# A minibinder against an anti-sigma factor antagonist from Eubacteriales

Target sequence: MPVETQLNVKTRDAGGKTLIFDLSGDLTRQGEEEMISSYTLASRRGTIKFIYNFARVGDINSTGIAILIGIISEARKSNNQKIIVCNLNPHYEKVFKMVGLPKYIEIVSEEKQALEDRV

Starting binder sequence: VPSERDERRARRLIEFIETVAESAKRTGDEETREYLKALISEGEEELIELLRRFRDAGDEGTLEFLLARFAALAGDERAVRRFVARVAQ

Predicted starting complex, target first:
């Protein structure tokens, strides 16, 4: 049985109602509470731009993608929230694209690009 | 005894399956389609285990509601019937 690394979420305030979510560990079922609670708290506090940094994320499985899709769905209901993903390794960048996530979120290579205000 | 959290998890899995199934329909690449079908299968296994918790607790109302939601989003009656049969086992 594969050993899963517990998901951890740390936040960094980037100003302008922008919050960076530094993810580490595996994005799987066991990470659900950390992912959902951190999003919900930030949303209630007025965050508009949500930058998910995948630099230290190991494995992502279908349940992990489902968690992310749930967050995307909630953000769309708010109409003014934007979700950006950065620092995906090439394998998961391909997976996210195949799943169809770019229709709903922005995928960029680096955090610096996620912080830029683009129209 | 299943909770509101379990119900929300089930709803997220249903939305995931719908999203991935839409992408599988649109791709012209066989390798990509097979990969997406494998993802759907993983999500369905998780969803089945979760739905069985509602069945085992006797919460038929929640179970029927979630199955109806899955059926409405999935759109393939035969696939839905086979899925329901798996949950009943």
């Amino acid at each position: 049985m594969p050993v899963e690394t517990q998901l951890n979420v740390k936040t960094r305030d980037a100003g302008g109602k922008t919050l960076i979510f530094d993810l580490s560990g595996d994005l799987t079922r066991q990470g659900e509470e950390e992912m959902i609670s951190s999003y919900t708290l930030a949303s209630r506090r007025g965050t508009i731009k949500f930058i998910y940094n995948f630099a230290r994320v190991g494995d992502i499985n279908s349940t992990g993608i489902a968690i992310l899709i749930g967050i995307i769905s909630e953000a769309r209901k708010s109409n003014n929230q934007k979700i950006i993903v950065c620092n995906l390794n090439p394998h998961y960048e391909k997976v996210f694209k195949m799943v169809g996530l770019p229709k709903y979120i922005e995928i960029v290579s680096e955090e610096k690009q996620a912080l830029e205000d683009r129209v | 005894v299943p909770s509101e959290r379990d119900e929300r998890r089930a709803r997220r899995l249903i939305e995931f399956i719908e999203t991935v199934a839409e992408s599988a329909k649109r791709t012209g690449d066989e390798e990509t389609r097979e990969y997406l079908k494998a993802l759907i299968s993983e999500g369905e296994e998780e969803l089945i285990e979760l739905l069985r918790r509602f069945r085992d607790a006797g919460d038929e109302g929640t179970l029927e509601f979630l199955l109806a939601r899955f059926a409405a989003l999935a759109g393939d009656e035969r696939a839905v019937r086979r899925f329901v049969a798996r949950v009943a086992q």

All structures and changes in binding described here come from computation, not measurement.

## The hydrophobic face and target Ser62

Design 1 evaluates F16Y/T19M, both in helix 1, and is predicted to bind about as strongly as the starting binder. Tyr16 keeps the packing of Phe16 against target Ser62, Ile65, Ala66 and Ile69 and adds a hydrogen bond to Ser62. Binder Thr19 touches only target Ile69, whereas the longer Met19 also reaches Val99, Leu101 and Tyr104. The added contacts bring no net gain, perhaps because one mutation offsets the other, and the starting binder remains the working design.

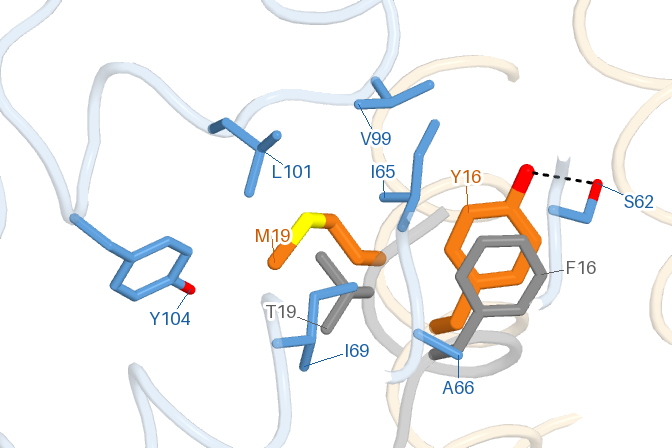
F16Y/T19M near target Ser62, Ile69 and Tyr104, with old side chains in gray, new ones in orange and target residues in blue. In every panel, a dashed line is a polar contact in that particular model; the description keeps to bonds found in a majority of the models.

When introduced into the working design, S23Q/E42N impairs predicted binding. In helix 1, Ser23 hydrogen-bonds to the backbone of target Val99, while Gln23 only rests against Val99 and Gly100. In helix 2, Glu42 packs against target Ser62 and hydrogen-bonds to it, but the shorter, neutral Asn42 scarcely reaches it. Binder Val20 also loses contact with target Val99. Either missing hydrogen bond could contribute, and neither mutation is kept.

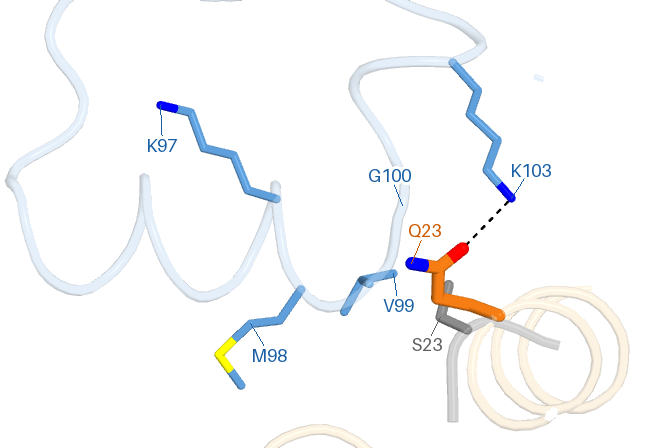
S23Q beside target Met98, Val99 and Gly100.

Design 3 assesses F16Y/E42N and is predicted to underperform the working design. Tyr16 covers the same target residues as Phe16, this time without a hydrogen bond. Asn42 again only grazes target Ser62, and binder Leu36 separates from target Val99. E42N is common to both weaker designs, which suggests that the bond from Glu42 matters.

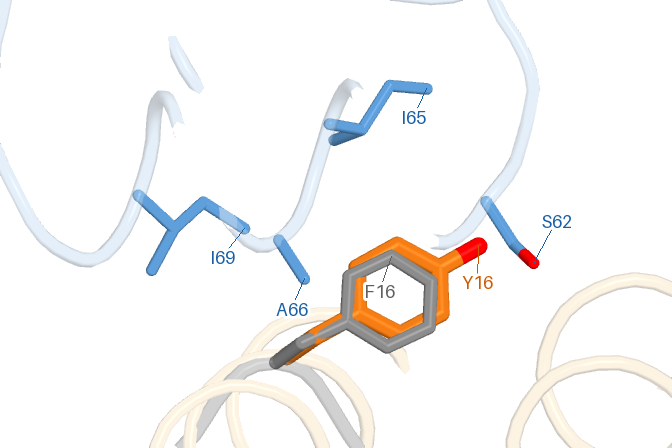
F16Y against target Ser62, Ile65, Ala66 and Ile69.

## The charged edge and helix 1

The R9D/L50Y variant's engagement with the target likely fades sharply, and no reliable model of the complex emerges. Arg9, in helix 1, forms a salt bridge with target Glu32, although it also lies near the positive target Arg29. Leu50, in helix 2, has no consistent target contact. Aspartate may be repelled by Glu32, or the bulky tyrosine may be hard to accommodate; this design cannot distinguish the two.

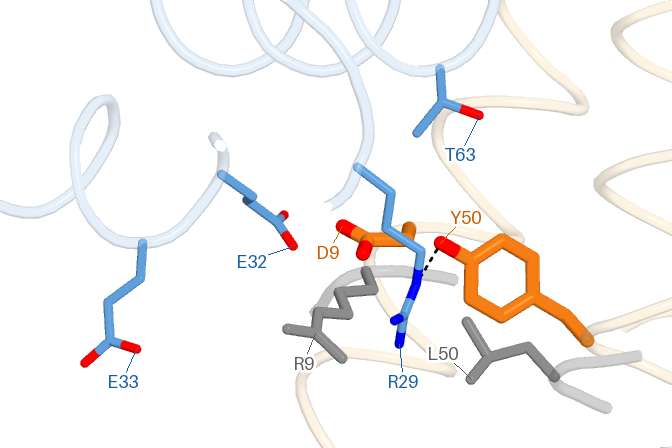
R9D/L50Y with target Arg29, Glu32, Glu33 and Thr63.

Relative to the working design, F16R probably binds far worse, and its placement on the target is uncertain. Phe16 lays its ring on a largely nonpolar patch that includes target Ile65, Ala66 and Ile69. Arginine would give up that aromatic packing and bring a charge to a surface poorly suited to it. As the only mutation here, it marks position 16 as a likely anchor.

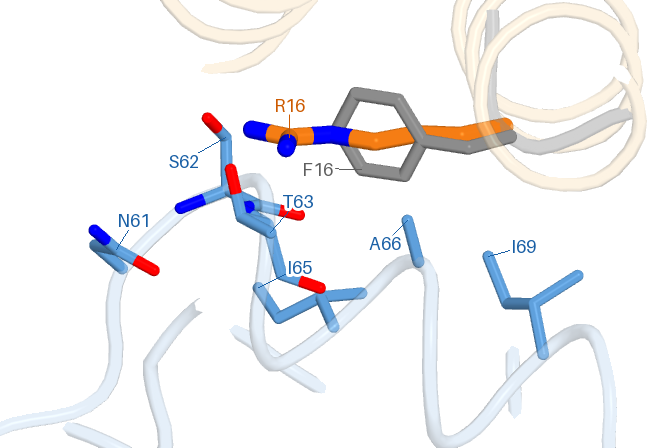
F16R laid onto the earlier design's pose, near target Ser62, Ile65, Ala66 and Ile69.

Design 6 evaluates V1S/T19M and is predicted to bind more strongly than the working design. Position 1, in the binder's terminal loop, has no steady target contact as valine or serine. Met19 again extends past target Ile69 to Val99, Leu101 and Tyr104, a hydrophobic cluster suited to its flexible, nonpolar side chain. Elsewhere, binder Arg12 meets target Ala66, and binder Leu39 and Glu42 gain backbone-mediated hydrogen bonds with target Ser62. Met19 is the more plausible contributor, though it is not tested alone. Both mutations enter the working design.

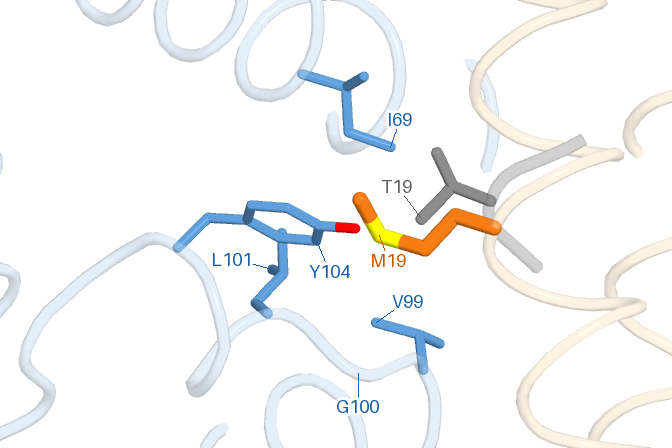
T19M among target Ile69, Val99, Leu101 and Tyr104.

## Around target Ile69, Ser62 and Val99

Introducing E15R/L39I greatly impairs predicted binding. Glu15, in helix 1, now only brushes target Ile69 and Ser73, whereas Arg15 packs against the first and hydrogen-bonds to the second. In helix 2, Ile39 lacks the backbone hydrogen bond that Leu39 makes with target Ser62, and binder Glu42 loses its bond to the Ser62 backbone. The β-branched isoleucine may disturb this part of the helix, but a cost from the charge reversal cannot be excluded.

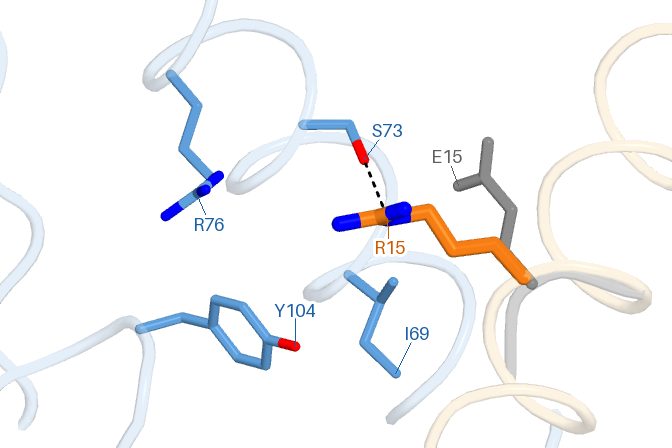
E15R near target Ile69, Ser73, Arg76 and Tyr104.

Design 8 assesses F16L/E46W and is predicted to underperform the working design by a wide margin. Leu16 retains target Ile65, Ala66 and Ile69 but, unlike phenylalanine, does not reach Ser62. In helix 2, Glu46 forms a salt bridge with target Arg29, which Trp46 replaces with packing against Arg29 and Thr63. The new packing seems a poor substitute for the ring and the charge pair, whose separate costs are unknown.

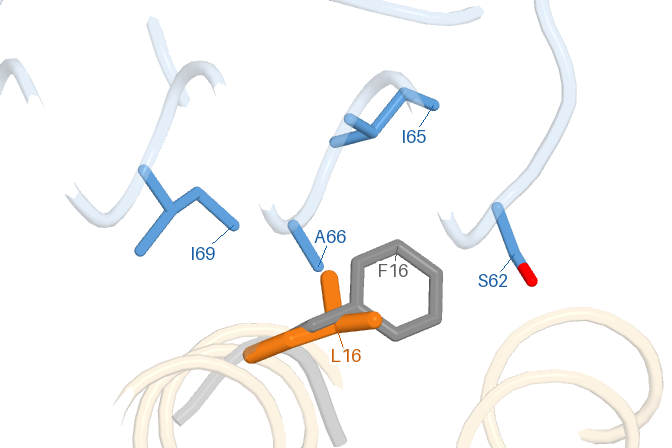
F16L against target Ser62, Ile65, Ala66 and Ile69.

With S23Q alone, engagement with the target likely remains steady. Binder Gln23 gives up the serine's hydrogen bond to the backbone of target Val99, but still touches that residue and adds Gly100. The bond therefore appears replaceable, which points further toward E42N as the liability in design 2. The working design keeps Ser23.

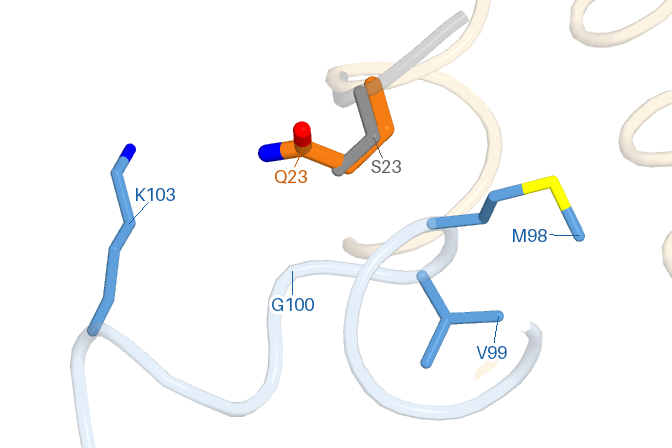
S23Q next to target Val99, Gly100 and Lys103.

Relative to the working design, F16E/R53G probably binds much worse, with no dependable bound arrangement. Glutamate puts a charge where Phe16 covers target Ile65, Ala66 and Ile69, echoing the arginine of design 5. R53G removes a positive charge near target Arg29, which might be helpful, but glycine also tends to destabilize helices and could weaken helix 2.

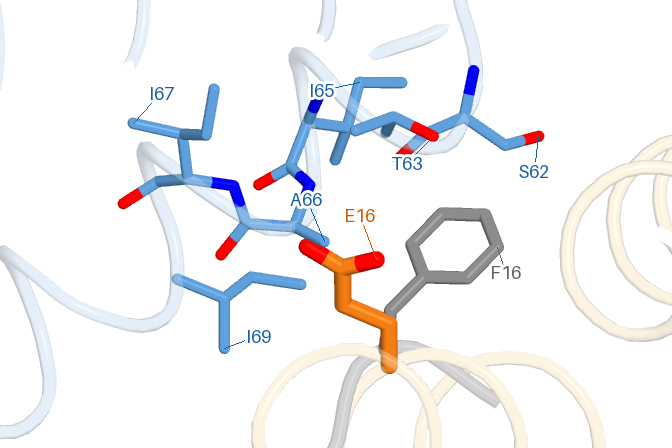
F16E laid onto the earlier design's pose, near target Ser62, Ile65, Ala66 and Ile69.

Design 11 evaluates E15L, and this binder is predicted to bind more strongly than the working design. Where Glu15 makes only glancing contact with target Ile69 and Ser73, Leu15 packs against Ile69. A nonpolar, helix-favoring residue probably helps binder Phe16 and Met19 bury this isoleucine. The gain belongs to this single mutation, which is carried forward.

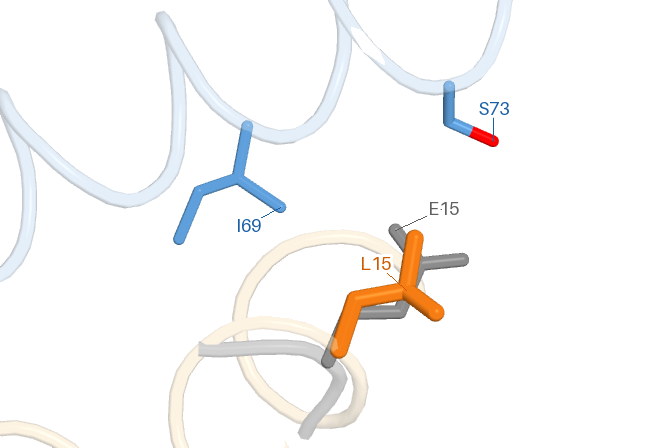
E15L beside target Ile69 and Ser73.

## The hydrophobic cluster and the polar contacts of helix 2

When introduced into the working design, M19L/E49D has essentially no effect on predicted binding. Leu19 keeps the methionine's contacts with target Ile69, Val99 and Tyr104 but falls short of Leu101. Position 49, in helix 2, makes no lasting contact with either acidic side chain. Another aliphatic residue thus seems adequate at position 19, and the working design is unchanged.

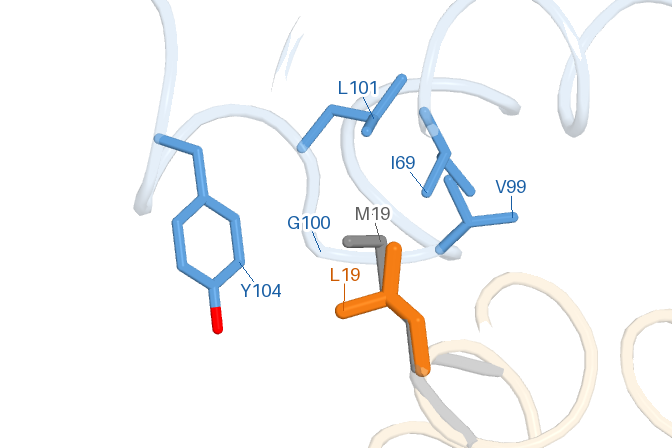
M19L among target Ile69, Val99, Leu101 and Tyr104.

Design 13 reassesses F16Y/E42N, now alongside Met19 and Leu15, and is predicted to underperform the working design. Tyr16 reproduces the packing of Phe16, but Asn42 has none of the glutamate's hold on target Ser62. A new hydrogen bond from binder Glu46 to target Thr63 does not appear to compensate. Every design containing E42N is weaker in the models, although each also carries a second mutation.

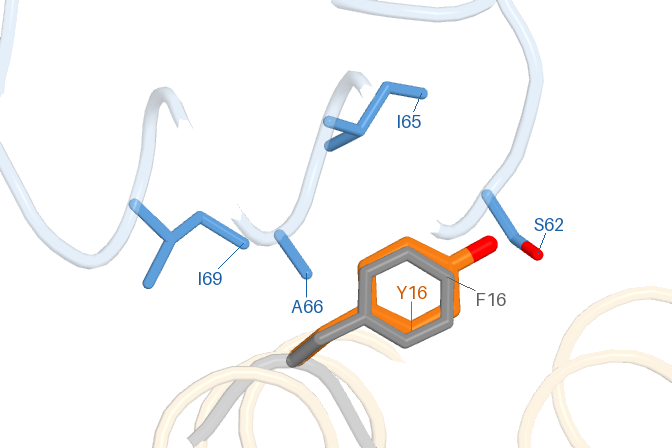
F16Y facing target Ser62, Ile65, Ala66 and Ile69.

The M19F/E46D variant's engagement with the target likely weakens. Phe19 keeps the methionine's partners and adds target Gly100, while Asp46 preserves the salt bridge to target Arg29. However, binder Val20 and Ser23 no longer pack against target Val99, and binder Arg12 trades packing on target Ala66 for Glu32. The rigid ring may nudge helix 1 out of position, or the shorter aspartate may pair less favorably. Neither is retained.

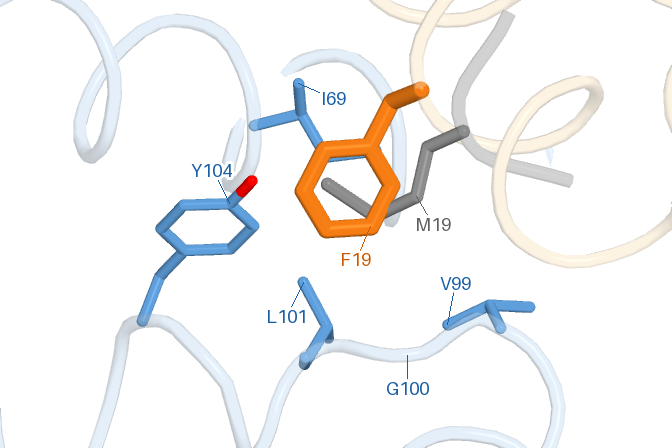
M19F among target Ile69, Val99, Gly100, Leu101 and Tyr104.

Relative to the working design, E42F/E49G probably binds far worse. The ring of Phe42 cannot replace the glutamate's hydrogen bond to target Ser62 and makes only marginal contact there. Gly49, like Glu49, has no steady target partner, but it may loosen helix 2. The result is consistent with a need for a long, polar side chain at position 42.

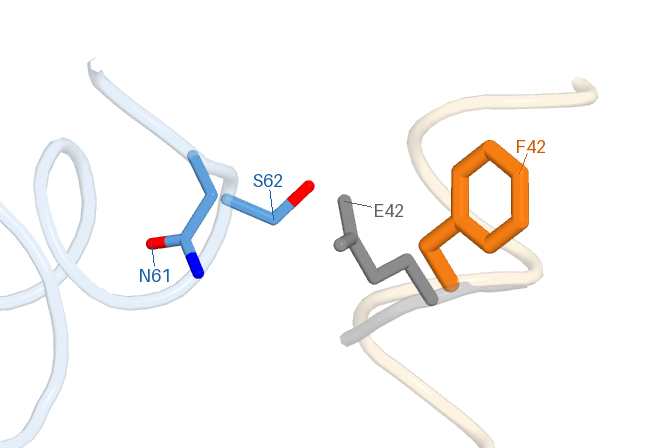
E42F near target Asn61 and Ser62.

## The flanks of the interface

Design 16 evaluates S23V/T32F and is predicted to bind far more weakly than the working design, with no trustworthy model of the complex. Valine lacks the hydroxyl that Ser23 offers to the backbone of target Val99, while phenylalanine is much larger than Thr32, which rests on target Met98 from helix 2. Since Gln23 is tolerated without that hydrogen bond, crowding by the branched valine or the new ring is the likelier explanation.

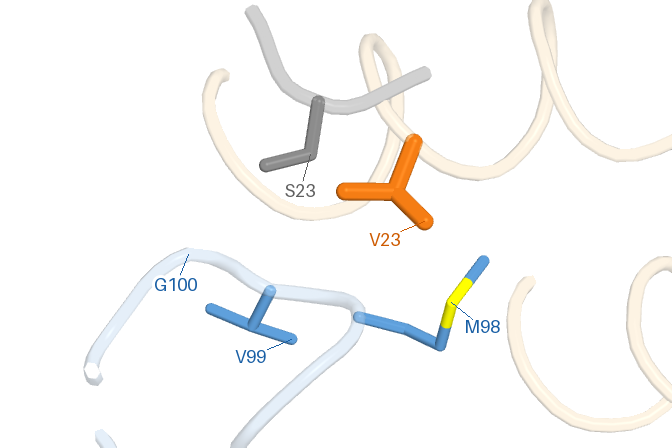
S23V beside target Met98, Val99 and Gly100.

When introduced into the working design, R9S/R12F improves predicted binding. Both arginines, in helix 1, form salt bridges with target Glu32. Ser9 substitutes a hydrogen bond to Glu32 and removes a like charge from beside target Arg29. Phe12 packs against Glu32 and keeps the contacts of Arg12 with target Ile36, Ala66 and Gly70, a nonpolar surface that plausibly suits a ring better. Meanwhile, binder Arg8 takes up salt bridges with target Glu32 and Glu33, so the acidic edge stays paired. Both mutations are kept, and their contributions are not separated.

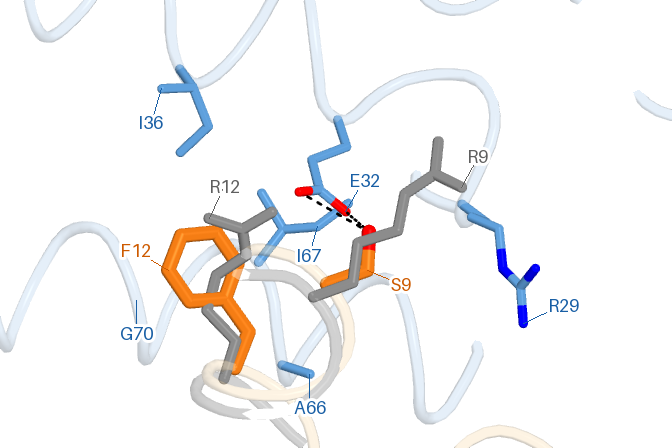
R9S/R12F with target Arg29, Glu32, Ile36, Ala66 and Gly70.

## The interface as a whole

Design 17 is the best overall. It carries V1S/R9S/R12F/E15L/T19M, has a confidently modelled interface and is predicted to bind far better than the starting binder.

Final binder sequence: SPSERDERSARFLILFIEMVAESAKRTGDEETREYLKALISEGEEELIELLRRFRDAGDEGTLEFLLARFAALAGDERAVRRFVARVAQ

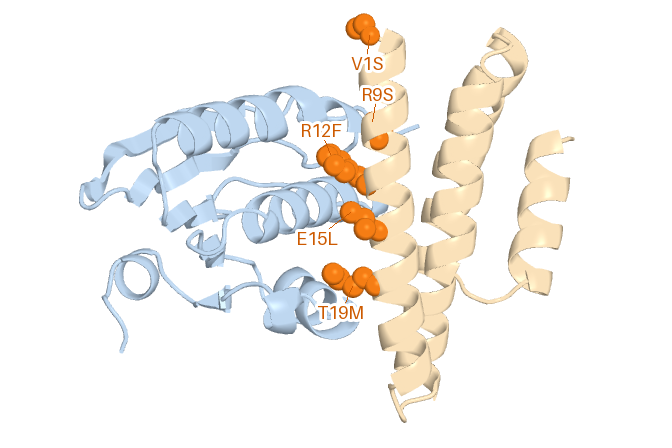
The final complex, with the target in pale blue, the binder in pale orange and side chains that differ from the start as orange spheres.

The predictions favor a continuous nonpolar face on helix 1. Binder Phe12 covers target Ile36, Ala66 and Gly70, while Leu15 and Phe16 converge on target Ile69. Position 16 is best kept aromatic and uncharged, and position 19 suits methionine or leucine reaching toward target Tyr104. Binder Val20, Thr32, Tyr35 and Leu36 extend the packing across target Val95, Met98 and Val99, with serine or glutamine acceptable at position 23.

Around this core, the models favor complementary polar groups: binder Arg5 and Arg8 at the acidic edge formed by target Glu32 and Glu33, a small polar residue at position 9, Glu42 bonded to target Ser62, and acidic residues at positions 46 and 49 facing target Arg29.

The clearest thing to avoid is a charge at position 16. Paired mutations also argue, less directly, against replacing Glu42, an acid at position 9, rings at 19, 32, 46 or 50, β-branching at 23 or 39, and glycine within helix 2. Added contacts do not guarantee a predicted gain, particularly when existing ones are lost.